Scientist: The target is structural protein P5, or possibly one domain of it: MIPRGIRNNNPGNIRHGEKWQGLAKDQKDESFCTFETPEYGIRALCKIIKTYRNKYGLKTVKEIIDRFAPPVENDTKAYINHVANALDIEPTTEFDLNQDNLLILIKSIIKHENGIQPYSNETIIKGINMS

The starting binder is a nanobody, numbered sequentially along its chain: EVQLLESGGGLVQPGGSLRLSCAASGRTTSTYYLAWFRQAPGKERELVSEIRDDGSTYYADSVKGRFTISRDNSKNTLYLQMNSLKPEDTAVYYCNAGKIGDSDDDDYWGQGTLVTVSS

This is the structural model for those sequences.
Amino acid sequence: MIPRGIRNNNPGNIRHGEKWQGLAKDQKDESFCTFETPEYGIRALCKIIKTYRNKYGLKTVKEIIDRFAPPVENDTKAYINHVANALDIEPTTEFDLNQDNLLILIKSIIKHENGIQPYSNETIIKGINMS
Amino acid sequence: EVQLLESGGGLVQPGGSLRLSCAASGRTTSTYYLAWFRQAPGKERELVSEIRDDGSTYYADSVKGRFTISRDNSKNTLYLQMNSLKPEDTAVYYCNAGKIGDSDDDDYWGQGTLVTVSS
Repeated sequence: MIPRGIRNNNPGNIRHGEKWQGLAKDQKDESFCTFETPEYGIRALCKIIKTYRNKYGLKTVKEIIDRFAPPVENDTKAYINHVANALDIEPTTEFDLNQDNLLILIKSIIKHENGIQPYSNETIIKGINMS
Repeated sequence: EVQLLESGGGLVQPGGSLRLSCAASGRTTSTYYLAWFRQAPGKERELVSEIRDDGSTYYADSVKGRFTISRDNSKNTLYLQMNSLKPEDTAVYYCNAGKIGDSDDDDYWGQGTLVTVSS
């Protein structure tokens, strides 16, 4: 069974309410956006992360994930640890949004959100560069 | 077309409380993230707290357990209840209505209200 975020080309599970490039004309999912391609869905995720840094000053895994997936249960702590481990840093360590770090960060978010990370590095890097 | 006006700032002793208000006028803010930011002299502006239209909230670690964000949609007003205030909470507090997506619209910001925590 294909995860919902993968079916929607929206591996960050971004909810409706914002204007996005590459939204599919047919929005069948009532909660989450559908993008025309996975690159557009990844682009949107990358833009969220960059906005968190550049507008809101969120510079650590803990800050980014707390905002992205606000804690209502213990799952946010596990999410933070998963992403921080993938980057090989502490959850409270400030890190730069260079392409290497963005690639790791986005892959770990996709894996956590969907249970799988099915995309090639080329696809993810294309989404990063579109943002 | 959205105007934000903060009020409720002032001088307070450590351990005291203040309630900030942000009155929104103009078009609806129902699709915006509503947030409080603060900026102390010589520091970057930092996100303090945010509330979304589904009622979910975010708090910076420095204020968790002491500050409470809320909104009253009938009055188009955002609030920040600040308890157990500390000298390090001294800052100008700004109300913000923003979007994250590809909108051409800039964020809306209030003019700020000063909070001074000093004995």

Where does it sit?

Colleague: Against target helices bearing Arg43, Lys47, Lys55, Tyr56 and Arg67, and a loop spanning Gly17 to Gln21. All structures and outcomes here come from computation, and none is a laboratory measurement.

Scientist: Take K99R/D102R, in the binder's CDR3. Lys99 makes a backbone hydrogen bond to target Lys55. Asp102 forms a salt bridge with target Arg43, lies against Trp20 and Lys47, and hydrogen-bonds to the Lys19 and Gln21 backbone.

Colleague: A large predicted loss, with no reliable placement of the binder. Arginine at 102 would face positive neighbours and probably be repelled, though the swaps aren't separated.

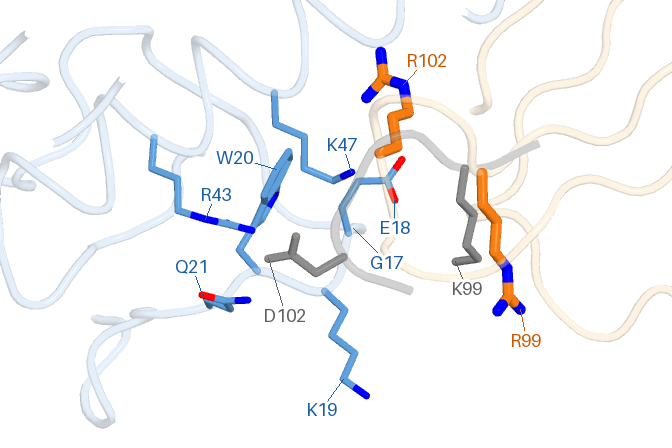
D102R/K99R is overlaid on the earlier pose near Glu18, Arg43 and Lys47, with old side chains gray, new ones orange and target residues blue. Dashes in these pictures mark polar contacts in a single prediction; a bond that most other predictions lack is treated as absent in the text.

Scientist: What about I100L/G101S? Both original residues bond through their backbone to target Glu18, and Ile100 nestles against Ile48, Thr51 and Tyr56.

Colleague: The mutant underperforms in silico. Leu100 touches target Thr51 and Tyr52, Ser101 rests on Glu18, and those backbone bonds disappear. The loop may be sensitive to side-chain shape.

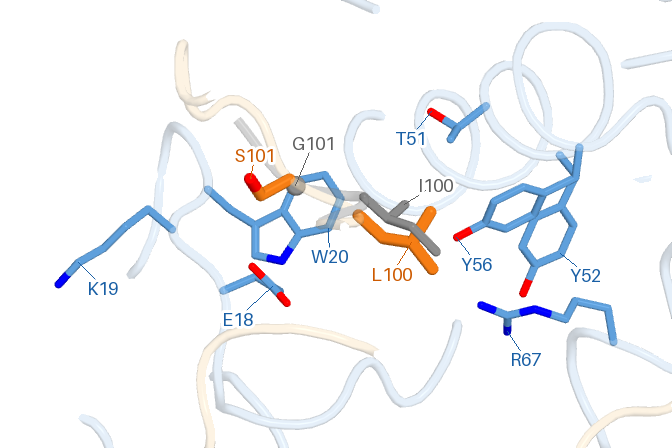
I100L/G101S with target Glu18, Thr51, Tyr52 and Tyr56.

Scientist: And G101S/D102Q/D107N? Gly101 bonds to target Glu18, while Asp102 and Asp107 pair with Arg43 and Lys55.

Colleague: It is far less likely to bind, by the model, which finds no convincing pose. Replacing acids with neutral amides plausibly costs attraction to this basic surface.

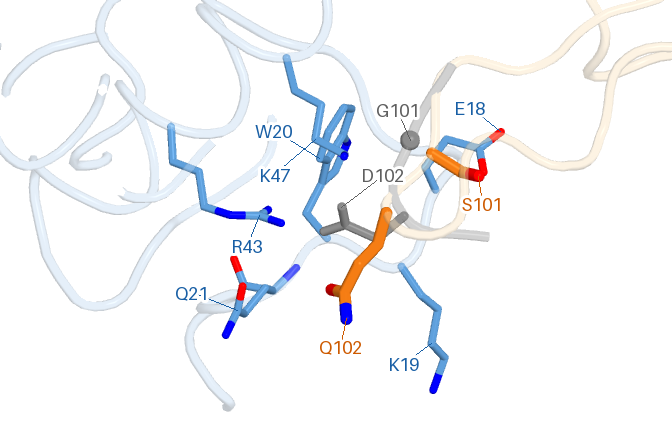
D102Q/G101S with target Glu18, Trp20, Arg43 and Lys47.

Scientist: I100W/G101W puts large rings where Ile100 meets the target's Ile48, Thr51 and Tyr56, and Gly101 meets Glu18.

Colleague: The modelled interaction gets much weaker. Trp101 takes over isoleucine's patch, Trp100 lies on target Lys19, and the binder shifts. That much bulk apparently doesn't fit the original arrangement.

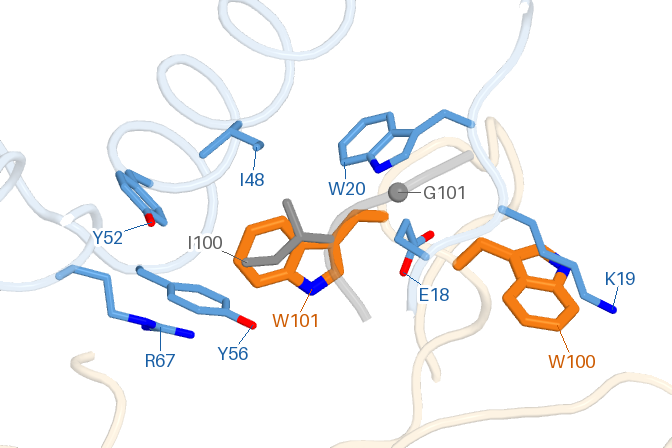
G101W/I100W with target Glu18, Lys19, Ile48 and Tyr56.

Scientist: How does Y33S/K99R fare? Tyr33, in CDR1, leans on target Arg67, and Lys99 has its backbone bond to Lys55.

Colleague: It is predicted to be beneficial and becomes the incumbent, the design we build on and compare against. Ser33 has no lasting target contact, Arg99 reaches target Glu18, and binder Arg52 settles against Arg67. Serine may free up room, or arginine may suit the acidic Glu18 better.

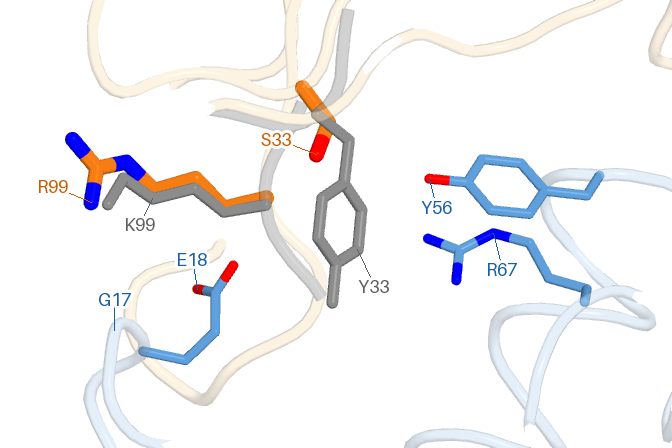
K99R/Y33S with target Gly17, Glu18, Tyr56 and Arg67.

Scientist: S56H changes a CDR2 serine that makes no consistent contact with the target.

Colleague: This mutant outperforms the incumbent in silico and replaces it. His56 lies against target Pro70 and hydrogen-bonds to Glu73, while binder Tyr58 gains contact with Leu58. The polar ring seems to span a gap that serine couldn't.

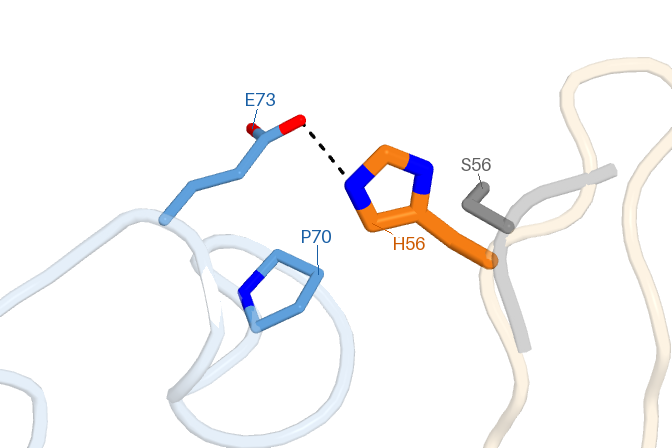
S56H with target Pro70 and Glu73.

Scientist: Consider R52G/G101A. Arg52 touches target Arg67 despite their like charges, and Gly101's backbone now bonds to Glu18 and Lys47.

Colleague: That is predicted to be strongly deleterious. Gly52 loses hold of the target, and Ala101 presses on Glu18 and Trp20 without glycine's bonds. Arginine's contact may outweigh its repulsion, or even a methyl may crowd position 101.

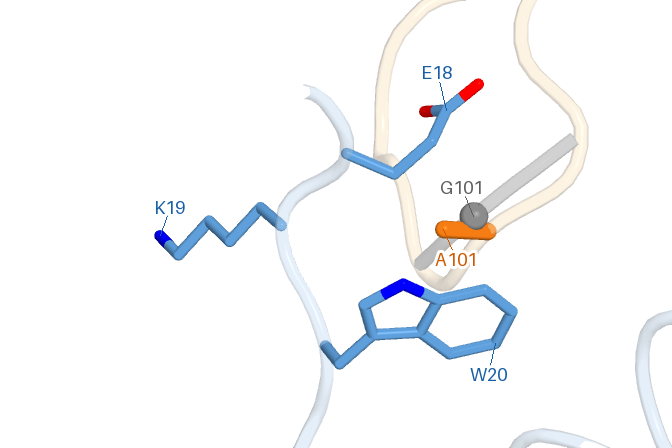
G101A with target Glu18, Lys19 and Trp20.

Scientist: What of E50Y/Y58W/N96H? In CDR2, Glu50 salt-bridges target Arg67 and hydrogen-bonds to Tyr56, while Tyr58 touches Leu58, Asp66 and Arg67. In CDR3, Asn96 only grazes Lys55.

Colleague: A predicted gain, so it is the new incumbent. Tyr50 rests on target Arg67, Trp58 on Leu58, and His96 on Lys55 and Tyr56. Binder Ser33 now hydrogen-bonds to Arg67, and Arg52 to that residue's backbone. Ring packing and these bonds probably repay the lost salt bridge, but no single swap can be credited.

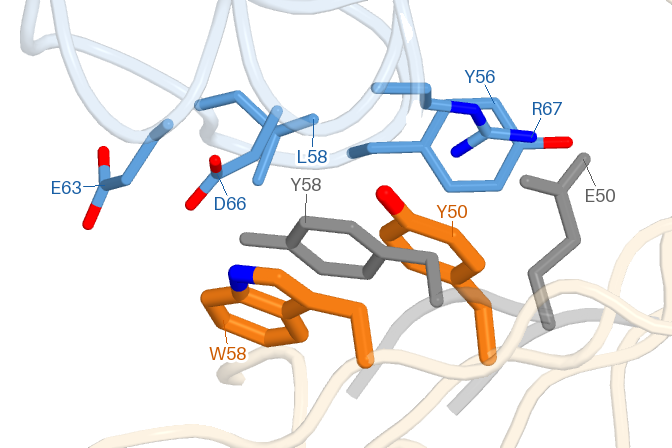
Y58W/E50Y with target Tyr56, Leu58, Asp66 and Arg67.

Scientist: Then Y50W/R52A/D102N? Tyr50 and Arg52 engage target Arg67, Arg52 also touches Pro70, and Asp102 now pairs with both Arg43 and Lys47.

Colleague: It underperforms badly in silico, yielding no trustworthy pose. Asparagine keeps aspartate's size without its charge, a possible cause, but the contacts around Arg67 could suffer too.

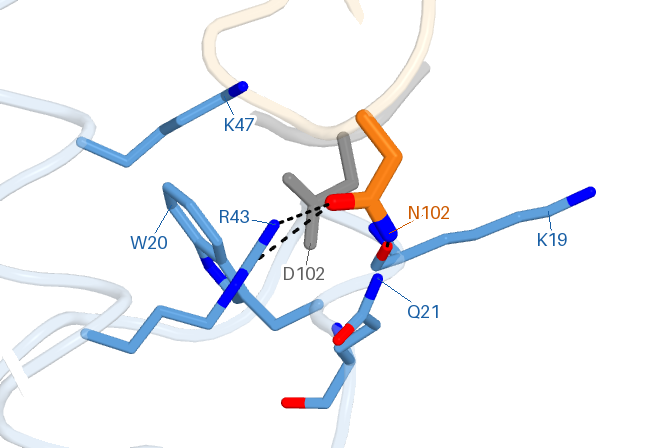
D102N with target Trp20, Arg43 and Lys47.

Scientist: Try S33G/G98L/R99K. Ser33 bonds to target Arg67, and Gly98 brushes Tyr56. Arg99 salt-bridges Glu18 and hydrogen-bonds to Gly17 and Lys55.

Colleague: It is predicted to be neutral, so the incumbent stays. Leu98 covers target Thr51, Lys55 and Tyr56, while Gly33 loses serine's bond and Lys99 merely touches Glu18. Added packing may offset the lost polar contacts.

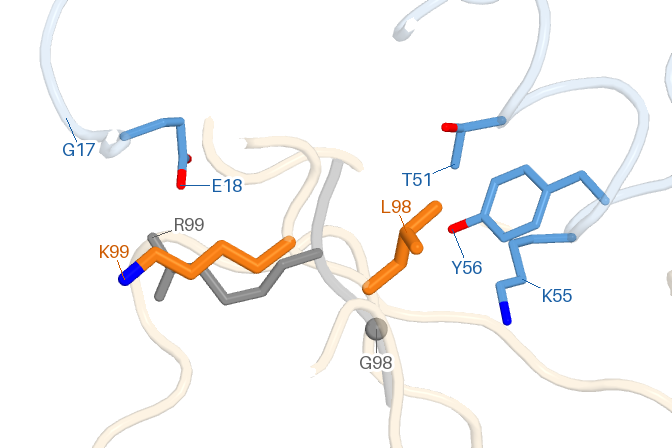
R99K/G98L with target Glu18, Thr51, Lys55 and Tyr56.

Scientist: G98K/D102N alters the glycine skimming target Tyr56 and the aspartate paired with Arg43 and Lys47.

Colleague: The model makes binding much less likely and can't place the binder with confidence. Adding a positive charge and removing a negative one could both hurt beside basic helices.

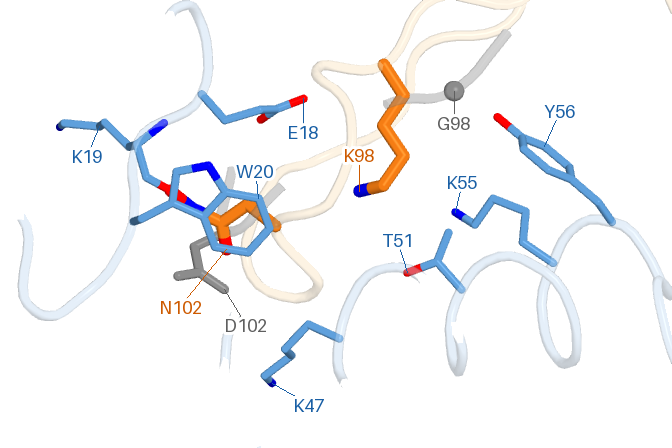
D102N/G98K with target Lys47, Lys55 and Tyr56.

Scientist: And S33V/Y50K, where both the serine and the tyrosine contact target Arg67?

Colleague: The predicted loss is large. Val33 can't make serine's hydrogen bond, Lys50 brings positive charge against Arg67, and binder Arg52 loses its backbone partner there. Repulsion and lost bonds are both likely contributors.

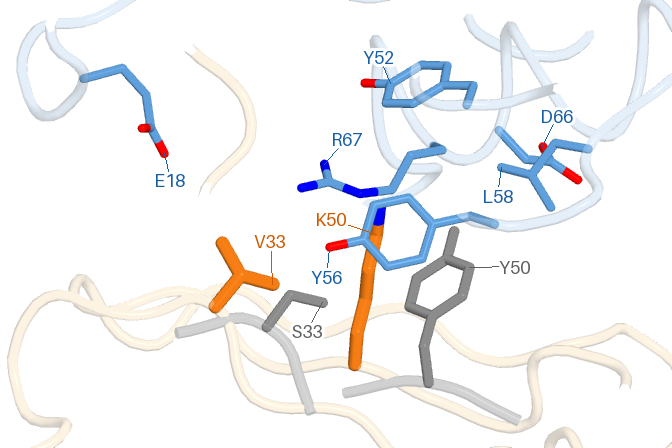
Y50K/S33V with target Tyr56 and Arg67.

Scientist: What happens with I100L/D102Q/D107W? Ile100 now sits against target Ile48 and Tyr52, with a backbone bond to Lys47. Asp102 pairs with Arg43 and Lys47, and Asp107 with Lys55.

Colleague: The modelled interaction weakens sharply, and no dependable pose emerges. Neither glutamine nor tryptophan can form a salt bridge, which may explain it.

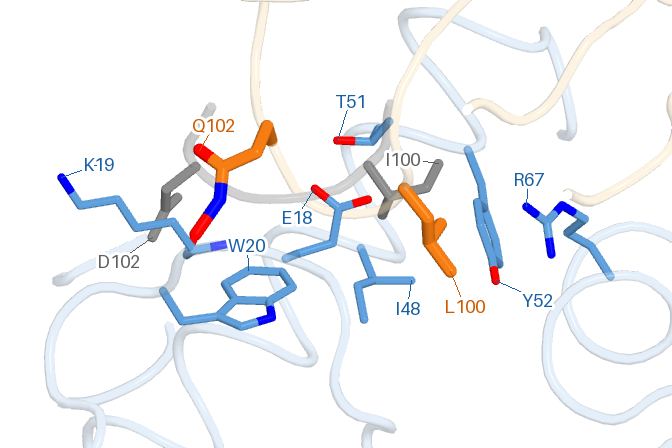
I100L/D102Q with target Trp20, Ile48 and Tyr52.

Scientist: And D102Q alone, at the aspartate held by target Arg43, Lys47 and the Lys19 to Gln21 loop?

Colleague: By itself it is predicted to be severely deleterious, leaving no credible pose. Glutamine is longer and uncharged, and arginine and asparagine here also accompanied large predicted losses, so a short acid seems needed. This also means the companion swaps in those mutants can't be judged from them.

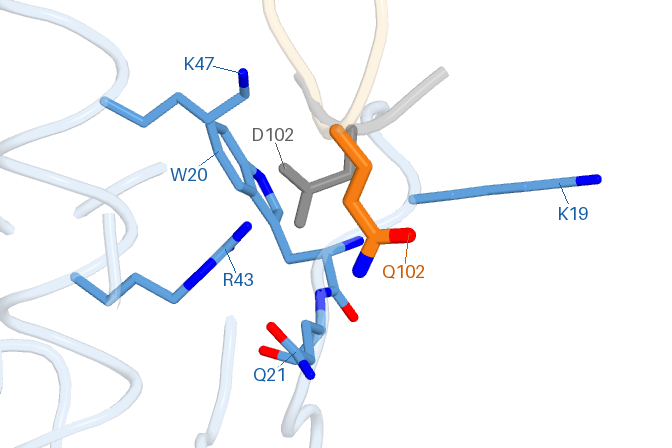
D102Q with target Lys19, Gln21, Arg43 and Lys47.

Scientist: What about R99L? Arg99 pairs with target Glu18 and hydrogen-bonds to Gly17 and Lys55.

Colleague: It is less likely to bind, by the model. Leu99 still touches Glu18 and keeps the backbone bond to Lys55, but the salt bridge and Gly17 bond vanish. Since the lysine mutant held level, albeit with other swaps, positive charge probably helps here.

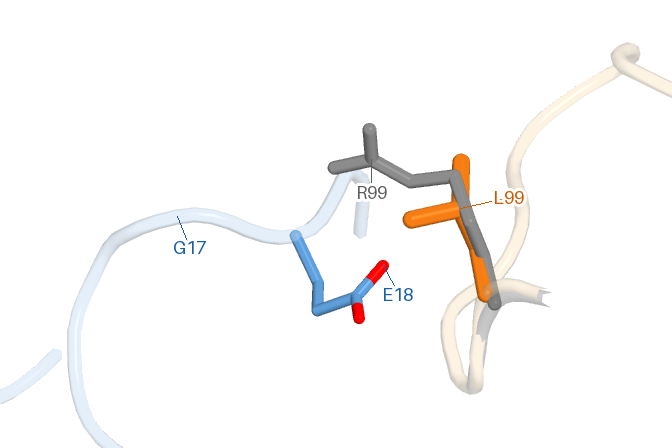
R99L with target Gly17 and Glu18.

Scientist: Which design comes out best?

Colleague: The incumbent carrying Y33S/E50Y/S56H/Y58W/N96H/K99R, a large predicted gain over the start, with a confidently modelled interface: EVQLLESGGGLVQPGGSLRLSCAASGRTTSTYSLAWFRQAPGKERELVSYIRDDGHTWYADSVKGRFTISRDNSKNTLYLQMNSLKPEDTAVYYCHAGRIGDSDDDDYWGQGTLVTVSS

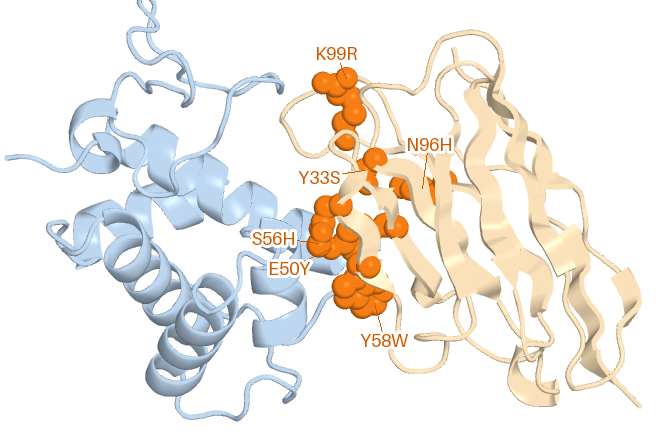
The final complex, with the target pale blue, the binder pale orange and changed side chains as orange spheres.

Scientist: So what does this target want from a binder?

Colleague: Most clearly, the predictions favor aspartate at binder 102, facing target Arg43 and Lys47. They also favor a positive residue at 99 beside Glu18, and histidine at 56, which ends up against Pro70 and bonded to the Asp66 backbone.

Other preferences rest on combined swaps. Binder Ile100 fills the hydrophobic patch at target Ile48 and Tyr52, Gly101 lets the backbone approach Glu18 and Lys47, and Asp107 pairs with Lys55. Binder Ser33, Tyr50 and Arg52 surround target Arg67 with hydrogen bonds and ring packing, while Trp58 covers Leu58 and His96 meets Lys55 and Tyr56. The unchanged framework residues Phe37 and Leu47 also rest on that tyrosine.

The predictions argue against removing the charge at 102 or 99 and, more tentatively, against a side chain at 101, extra bulk at 100, truncating Arg52, or placing lysine at 50 opposite target Arg67.